# Side-chain replacements in a minibinder against a deazaflavin-dependent oxidoreductase

The binder covers a stretch of β-strands, with the adjoining loops and helices, on a nitroreductase family deazaflavin-dependent oxidoreductase from Pseudomonadota. All structures and binding effects described here are computed, and none has been tested experimentally.

Target sequence: MIFLLRSPLHGLWSDSLMLITFKGRKSGKNFTTPVRYIQTDGTVRCFTGSENQWWRNLRGGANVVLRIRGKDRPYKAVAIDTNPEEVKKWLAYYLELFPQDAAYHDIKLNKDKAPLEGDLERASHEAIAVVADLPGGSHGDDD

Starting binder, 64 residues: MDIFDLLLKYGVPSNVPFHKNEDKDLKEFLKKKGIKLEDMTKEDAEEFVKYIKEKYKKDDKLYE

A model of the two together, with the target as the first chain:
């Protein structure tokens, strides 16, 4: 495990993307997209611009399938569109790990590759955080 | 190998979903470029993602 994670031949790029699959709330069709993600304490997060619309299927929560490192697992995901302070916190952490994605949010980086504060503040109101957890973390009344 | 495997391999995220089984847009793109899926470069994959984003930019109901 450790030596594979340190190998440049495996590339951090392939380990940093997942597939998210969700159902359209009206059509019932499955939709799949590759997105870059972070994972902390089992919680998976990714970001999309509010204009991309697919996140609306996750407003209020939905079951999704995440393919992470080749493994499909069911998650419960929710789109966060009403809490810019929370979005700003996690977006800042995300951009520490993936500064190359700052451009997707119209965020300029200074010479230390840190987001300009004004851009990060603006982007926190325009970005949608998708937050996903394994269903086993919710117990008792979901059945 | 499918388009999702290629995007993962190249590290090219898409913020626009597509139907894996009904993606005639991919078939049309490959035919127009004169290439096979297995021969797509990273640049081709980025062009495909951009093409999809532009084609469906105004269709807010596509992913409902």
């Amino acid at each position: 495990m450790i030596f594979l994670l340190r190998s440049p031949l495996h590339g951090l790029w392939s380990d940093s993307l997942m597939l998210i699959t969700f159902k359209g709330r009206k059509s019932g069709k499955n939709f799949t997209t590759p997105v870059r993600y972070i994972q902390t304490d089992g919680t998976v997060r990714c970001f999309t611009g509010s204009e991309n619309q697919w996140w609306r299927n996750l407003r209020g929560g939905a079951n999704v399938v995440l393919r992470i490192r080749g493994k499909d697992r069911p998650y419960k995901a929710v789109a966060i569109d009403t809490n810019p302070e929370e979005v700003k916190k996690w977006l800042a952490y995300y951009l520490e790990l993936f500064p190359q994605d700052a451009a997707y949010h119209d965020i300029k980086l200074n010479k230390d590759k840190a987001p300009l504060e004004g851009d990060l503040e603006r982007a926190s109101h325009e970005a949608i955080a998708v937050v996903a957890d394994l269903p086993g973390g919710s117990h008792g009344d979901d059945d | 190998m499918d388009i999702f495997d290629l995007l993962l391999k190249y590290g090219v995220p898409s913020n626009v979903p597509f139907h894996k089984n009904e993606d005639k847009d991919l078939k049309e793109f490959l035919k127009k470029k004169g290439i096979k899926l297995e021969d797509m470069t990273k640049e081709d994959a980025e062009e495909f993602v951009k093409y999809i984003k532009e084609k469906y930019k105004k269709d807010d109901k596509l992913y409902e």

At the outset, the binder's first helix lies against target residues 17–19, 32 and 34. The following loop runs along the target strand containing Phe31 to Pro34, and the binder's tail reaches the target loop from Arg25 to Ser27. Each mutant is compared with the template, the best design up to that point.

## p.Tyr10Leu

Relative to the template, p.Tyr10Leu is predicted to leave complex formation essentially unaffected. Neither tyrosine nor leucine at this site in the binder's first helix makes steady contact with the target. Binder Asp60 loses its contact with target Gln53, at no evident cost. The template is kept.

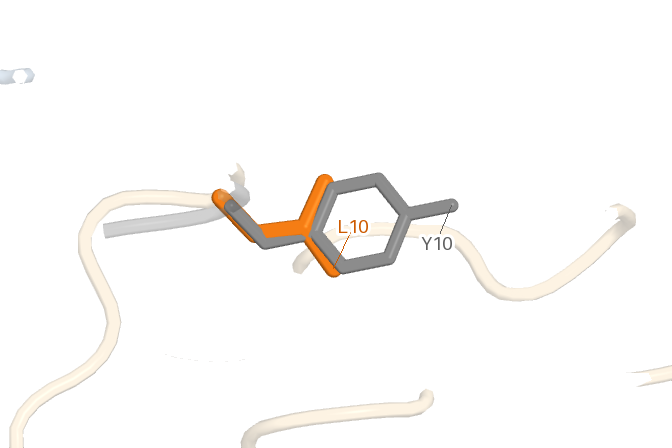
Close-up of p.Tyr10Leu, with the old side chain gray and the new one orange; target residues, blue in these views, are too distant to appear here. Dashes in these pictures mark polar contacts in a single prediction; a bond that most other predictions lack is treated as absent in the text.

## p.Pro17Leu

The modeled interaction of the p.Pro17Leu mutant loses strength against the template. Binder Pro17 nestles among target Phe22, Phe31, Thr33 and Trp54, whereas leucine only grazes Thr33. The contact between binder Asp60 and target Gln53 also disappears. Proline's compact ring probably suits this aromatic pocket while holding the loop in shape, and it stays.

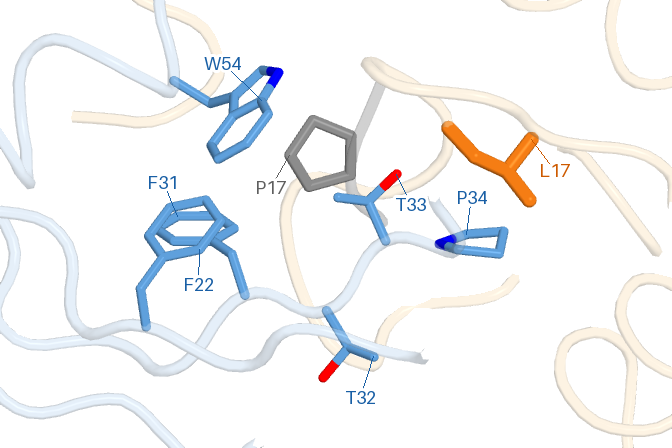
p.Pro17Leu with target Phe22, Phe31, Thr33 and Trp54.

## p.His19Ile

With p.His19Ile in place, predicted binding stays about level. Binder His19 rests against target Phe31, a contact isoleucine does not maintain. Binder Pro17 also leaves Phe31, and binder Glu64 loses its backbone-to-backbone hydrogen bond with target Ser27. A new salt bridge between binder Asp5 and target Arg67 may offset these losses. The replacement is not adopted.

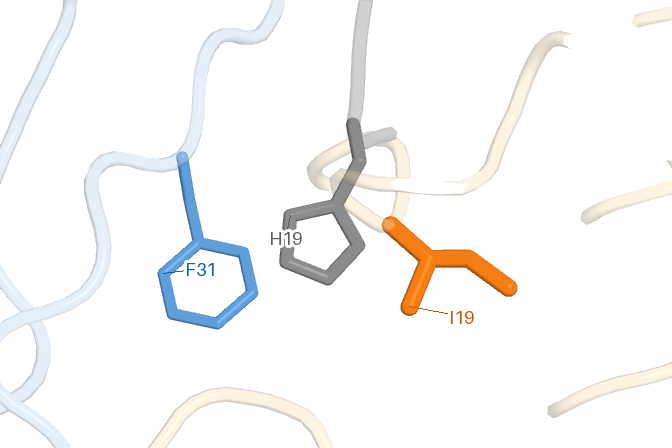
p.His19Ile beside target Phe31, with the old binder superposed on the new pose.

## p.Asp60Met

The replacement p.Asp60Met seems, in the model, to make little difference to complex formation. In the binder's tail, aspartate contacts target Gln53, and the longer methionine reaches Asn52 as well. Binder Asn15 gains a backbone hydrogen bond to target Thr33, while binder Tyr63 loses contact with target Trp54. The extra reach brings no net benefit, and the template stands.

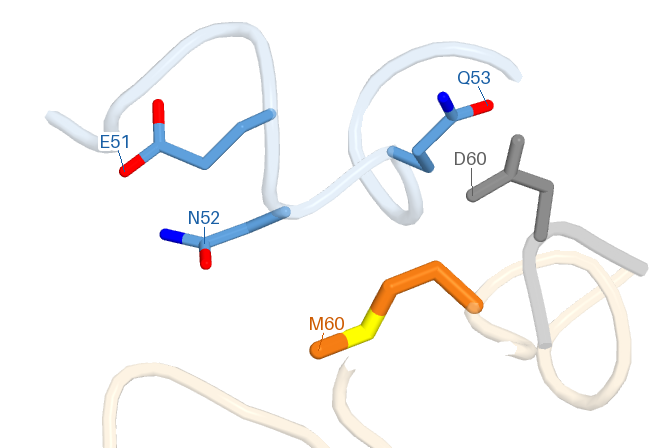
p.Asp60Met with target Glu51, Asn52 and Gln53.

## p.Leu7Ala, p.Leu8Met and p.Pro13Thr

The mutant combining p.Leu7Ala, p.Leu8Met and p.Pro13Thr is predicted to interact more weakly than the template. Its placement on the target is too uncertain for contacts to be assigned. In the template, binder Leu7 meets target Pro34, Leu8 covers target Leu17, Met18 and Leu19, and Pro13 lies against target Leu17 and Tyr104. Disturbing this hydrophobic patch is a plausible cause, although no single replacement can be blamed. All three are discarded.

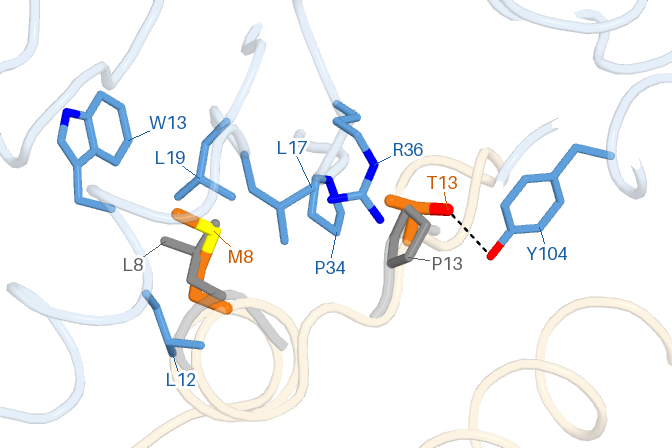
p.Leu8Met and p.Pro13Thr with target residues including Leu17, Leu19, Pro34 and Tyr104.

## p.Lys20Asn

With p.Lys20Asn in place, predicted binding rises sharply. Lysine at this binder loop position has no steady partner on the target, and asparagine only brushes target Lys29 and Asn30. Such light contact hardly explains so large a gain. Removing a positive charge near target Lys29 may help, or asparagine may favor the bound shape of the loop. This mutant becomes the template.

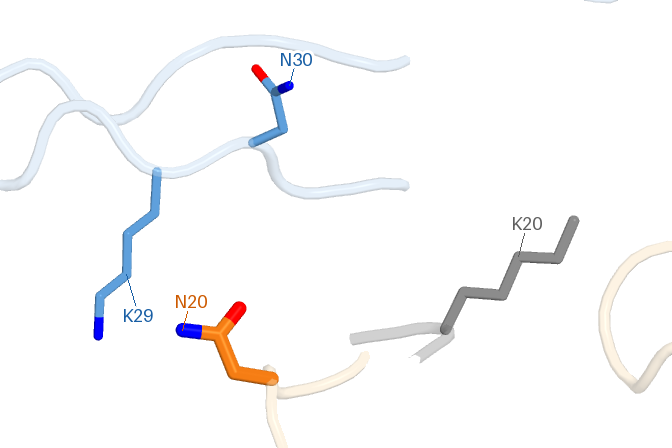
p.Lys20Asn with target Lys29 and Asn30, the old binder superposed on the new pose.

## p.Leu8Ala, p.Val16Glu and p.Tyr63Phe

Together, p.Leu8Ala, p.Val16Glu and p.Tyr63Phe are predicted to disfavor complex formation. Binder Leu8 lies against target Leu17 and Leu19, whereas alanine just reaches Leu17. Glutamate exchanges the contact of binder Val16 with target Asn52 for glancing ones with Thr33, Pro34, Asn52 and Trp54. Binder Phe63 preserves the tyrosine's contacts with target Phe31 and Trp54 and its backbone hydrogen bond to Asn57. Lost hydrophobic surface at position 8 or the new charge at 16 is therefore the likelier cause, though neither is isolated. The template is unchanged.

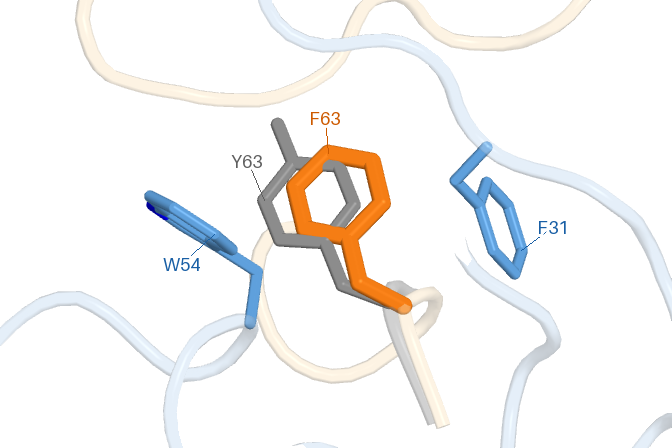
p.Tyr63Phe with target Phe31 and Trp54.

## p.Tyr10Leu on the Asn20 template

On this template, the p.Tyr10Leu mutant loses predicted binding strength. Leucine skims target Trp13, where tyrosine has no steady contact, and binder Val16 comes away from target Asn52. The same replacement was neutral earlier, so its effect appears to depend on context, and the contacts offer no firm explanation. Tyrosine is retained.

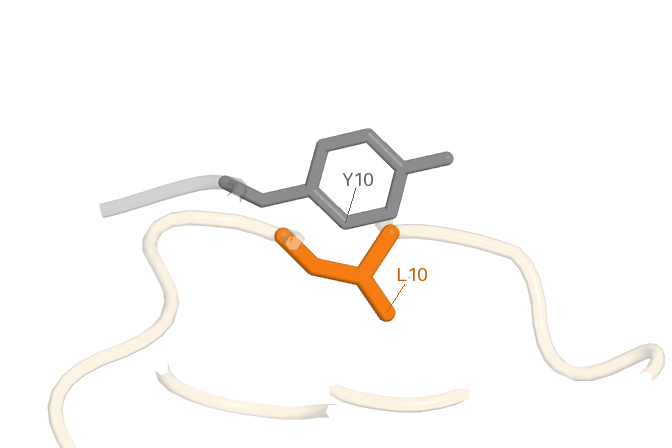
p.Tyr10Leu, with no target residue near enough to be drawn.

## p.Pro13Ile

With p.Pro13Ile in place, computed binding falls steeply. Both residues contact target Leu17 and Tyr104, but isoleucine meets Arg36 instead of Val35. Elsewhere, binder Phe4 loses target Pro34, binder Asn15 loses its backbone hydrogen bond with that residue, and binder Val16 leaves target Asn52. New contacts from binder Ser14 and Pro17 to target Thr33 do not compensate. Proline probably sets the loop's path in a way that hydrophobicity alone cannot, and it is kept.

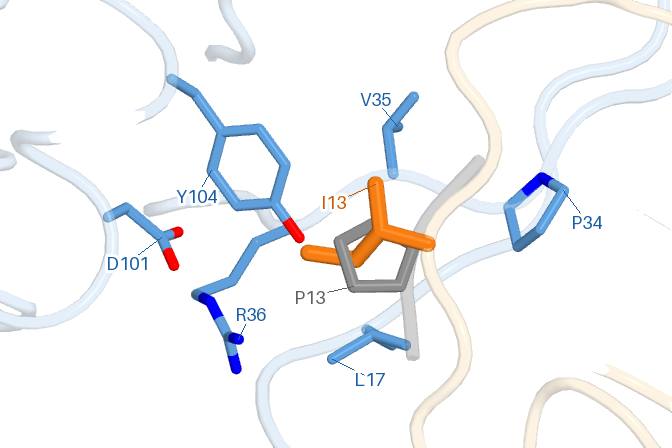
p.Pro13Ile with target Leu17, Pro34, Val35, Arg36 and Tyr104.

## p.Lys50Glu

Relative to the template, p.Lys50Glu leaves modeled complex formation much the same. The position lies in the binder's third helix, and neither side chain engages the target steadily, which probably explains why a charge reversal is tolerated. The template stays as it is.

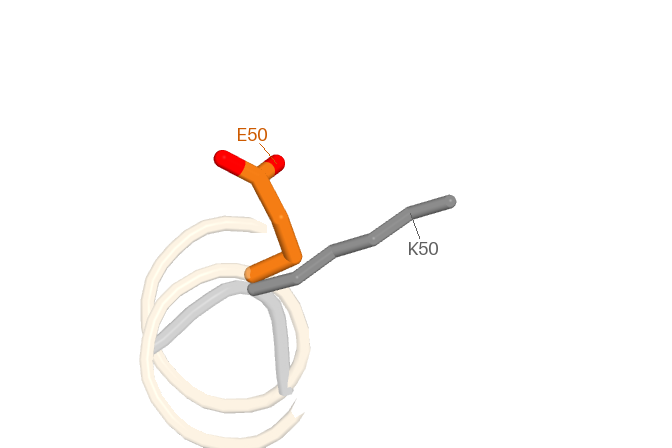
p.Lys50Glu, with no target residue in range.

## p.Phe4His

The predicted interaction of the p.Phe4His mutant is far weaker than that of the template. Phe4, in the binder's first helix, spans target Leu19, Thr32 and Pro34. Histidine retains Leu19 and Thr32 but loses Pro34, while binder Pro17 gains contact with target Thr33. The smaller, more polar ring is probably a poor cover for this largely nonpolar surface. Phenylalanine remains.

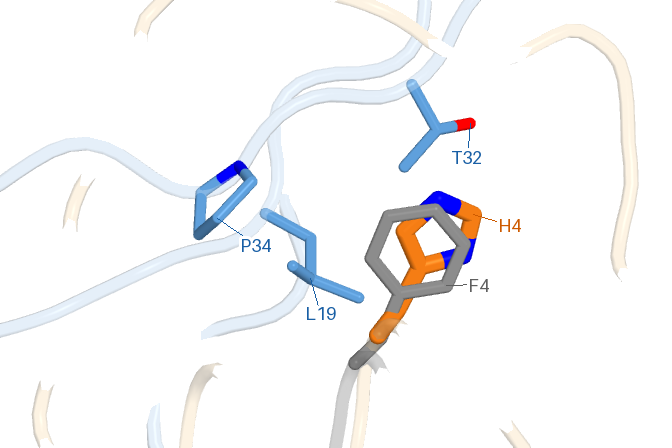
p.Phe4His with target Leu19, Thr32 and Pro34.

## p.Asp60Pro

With p.Asp60Pro in place, predicted binding rises. Aspartate only grazes target Gln53 in this template, and proline has no steady target contact, so the benefit appears indirect. Binder Tyr56 now hydrogen-bonds to the backbone of target Gln53 and Trp54, and binder Phe18 settles against target Pro34. In exchange, binder Leu7, Pro17 and Tyr63 lose contact with target Pro34, Phe31 and Trp54, respectively. Proline may restrain the tail so as to position Tyr56, which the flexible methionine did not achieve. This mutant is the new template.

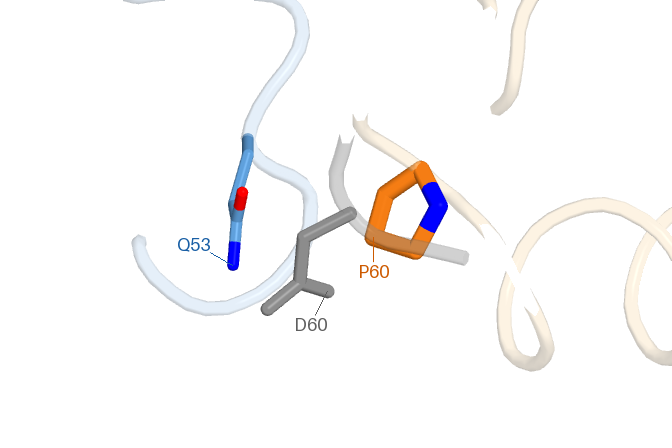
p.Asp60Pro near target Gln53.

## p.Pro60Asn

The replacement p.Pro60Asn is predicted to disfavor complex formation. Asparagine lightly touches target Gln53, and binder Pro17 and Tyr63 regain target Phe31 and Trp54, respectively. However, binder Tyr56 loses its hydrogen bonds to the target backbone, and binder Glu64 loses its backbone pairing with target Ser27. This near reversal supports a conformational role for Pro60, which is retained.

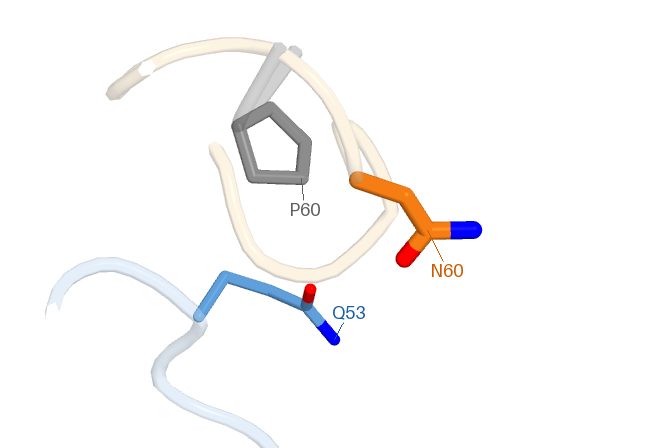
p.Pro60Asn near target Gln53.

## p.Tyr10Leu, p.Glu22Tyr and p.Lys50Glu

The mutant carrying p.Tyr10Leu, p.Glu22Tyr and p.Lys50Glu gains predicted strength over the template. The three positions lie in the binder's first, second and third helices, and none has steady target contact before or after, so contacts do not explain the gain. Neither p.Tyr10Leu nor p.Lys50Glu helped alone, but those mutants used earlier templates, and p.Glu22Tyr cannot be given the credit. All three are carried forward.

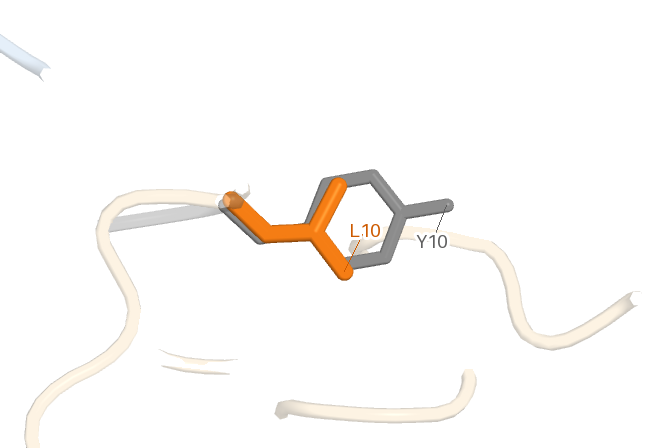
p.Tyr10Leu, with no target residue close enough to show.

## p.Val16Ile, p.Asn20Gly and p.Ile35Leu

With p.Val16Ile, p.Asn20Gly and p.Ile35Leu in place, modeled binding falls markedly. Binder Val16 lightly touches target residues 32–34, Asn52 and Trp54, whereas isoleucine leans on Asn52. Glycine gives up the faint contacts of binder Asn20 with target residues 29–31, and binder position 35 has no steady contact in either form.

Binder Tyr56 loses target Asn52 and its hydrogen bond to Gln53, and binder Phe18 loses target Pro34, although binder Pro17 and Tyr63 recover their aromatic partners. Removal of Asn20 is a plausible contributor, given its earlier benefit, but is not isolated here. The template is kept.

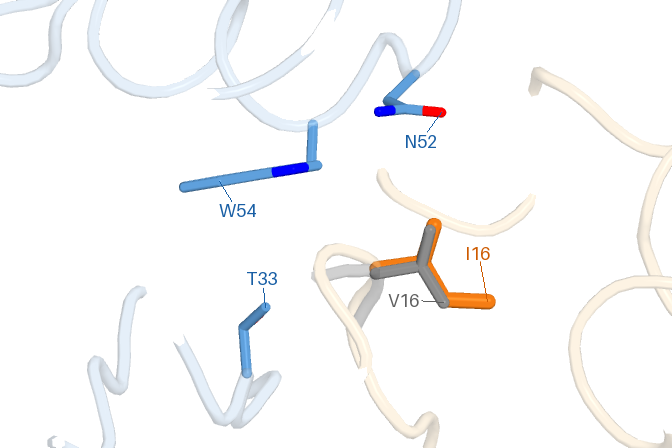
p.Val16Ile with target Thr33, Asn52 and Trp54.

## p.Ser14Phe, p.Val16Ile and p.Tyr56Ile

Relative to the template, p.Ser14Phe, p.Val16Ile and p.Tyr56Ile together are predicted to disfavor complex formation strongly. No reliable bound arrangement emerges. In the template, binder Ser14 sits against target Pro34 and pairs with its backbone, Val16 makes light contacts nearby, and Tyr56 engages target residues 52–54. Phenylalanine may crowd the strand, and isoleucine lacks tyrosine's hydrogen-bonding hydroxyl, but the effects cannot be separated. None is adopted.

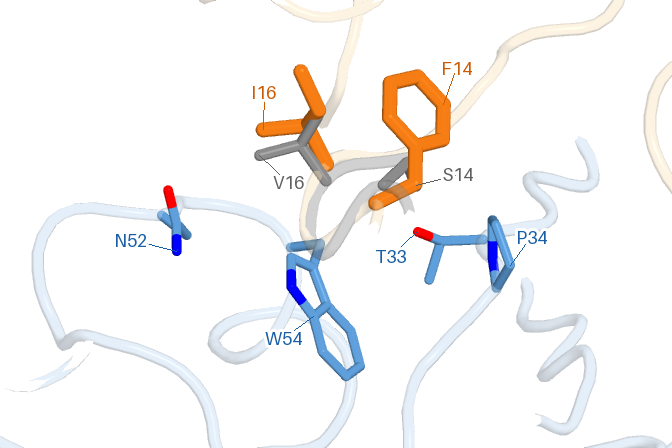
p.Ser14Phe and p.Val16Ile with target Thr33, Pro34, Asn52 and Trp54.

## p.Ser14Gly

The p.Ser14Gly mutant loses a great deal of predicted binding strength. Glycine keeps the backbone hydrogen bond with target Pro34 but not serine's close fit against it. Binder Asn15 and Phe18 also lose their links to target Pro34, and binder Pro13 leaves target Leu17. Binder Leu7, Val16 and Pro17 gain contacts with target Pro34, Thr33 and Phe31, respectively, without making up the deficit. Glycine's flexibility probably lets the loop shift, and serine stays.

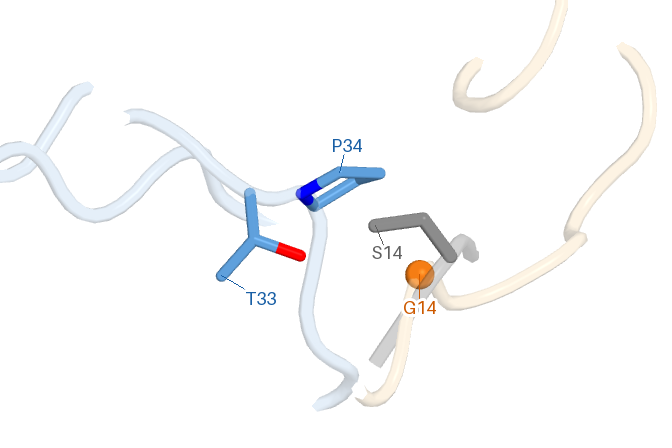
p.Ser14Gly with target Thr33 and Pro34.

## p.Val12Ala, p.Asn20Tyr and p.Tyr63Met

With p.Val12Ala, p.Asn20Tyr and p.Tyr63Met in place, expected binding drops sharply, and the mutant cannot be placed on the target with any certainty. In the template, binder Val12 brushes target Leu17 and Pro34, and Asn20 brushes target residues 29–31. Binder Tyr63 rests on target Phe31, with a backbone hydrogen bond to Asn57. Added bulk at position 20 or loss of the ring at 63 could be responsible, but individual contributions are unknown. The set is discarded.

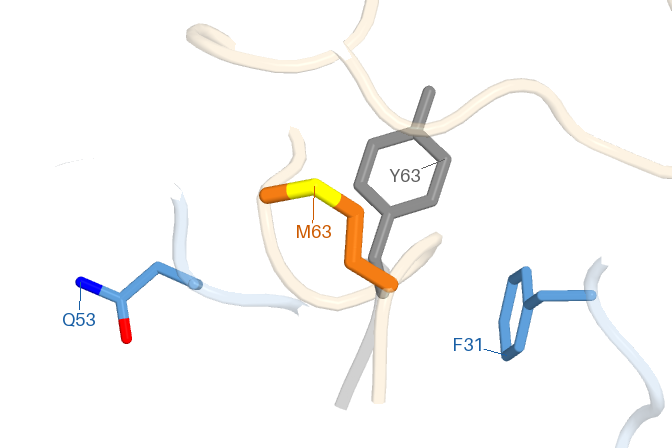
p.Tyr63Met with target Phe31 and Gln53.

## The resulting design

The best design carries p.Tyr10Leu, p.Lys20Asn, p.Glu22Tyr, p.Lys50Glu and p.Asp60Pro. It is predicted to bind far better than the starting binder, and its interface is modeled with confidence.

Final sequence: MDIFDLLLKLGVPSNVPFHNNYDKDLKEFLKKKGIKLEDMTKEDAEEFVEYIKEKYKKDPKLYE

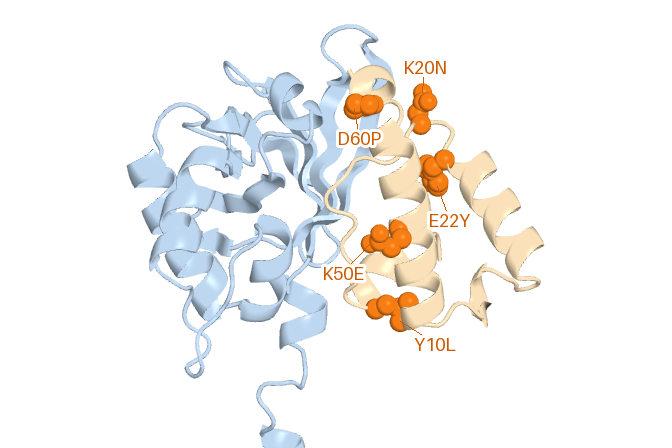
The final complex, with the target pale blue, the binder pale orange and side chains that differ from the start as orange spheres.

## What the predictions favor on this target

The predictions favor nonpolar side chains over the target patch formed by Leu17, Met18, Leu19 and Pro34. Binder Phe4 serves here, with a partner in Leu8 that is supported only by combined mutants. Beside them, binder Asp5 forms a salt bridge with target Arg67.

Along the target strand, the models favor a loop of well-defined shape. Binder Ser14, Asn15 and Phe18 make backbone hydrogen bonds with target Pro34 and Thr32, binder Pro13 meets target Leu17, and binder Pro17 fits against target Phe22 and Trp54. At binder position 20, near target Lys29, small, neutral asparagine is strongly preferred to lysine.

Toward the C terminus, proline is favored at binder position 60, apparently because it helps Tyr56 hydrogen-bond to the backbone of target Gln53 and Trp54. Binder Tyr63 supplies an aromatic ring for target Phe31, and Glu64 a negative charge for target Arg25 and Lys26, although Glu64 itself is never varied.

The predictions argue against histidine at binder position 4, branched aliphatic residues in place of Pro13 or Pro17, and glycine at 14. They also caution against judging a replacement by its own contacts, since those that improve predicted binding here make little or no direct contact with the target.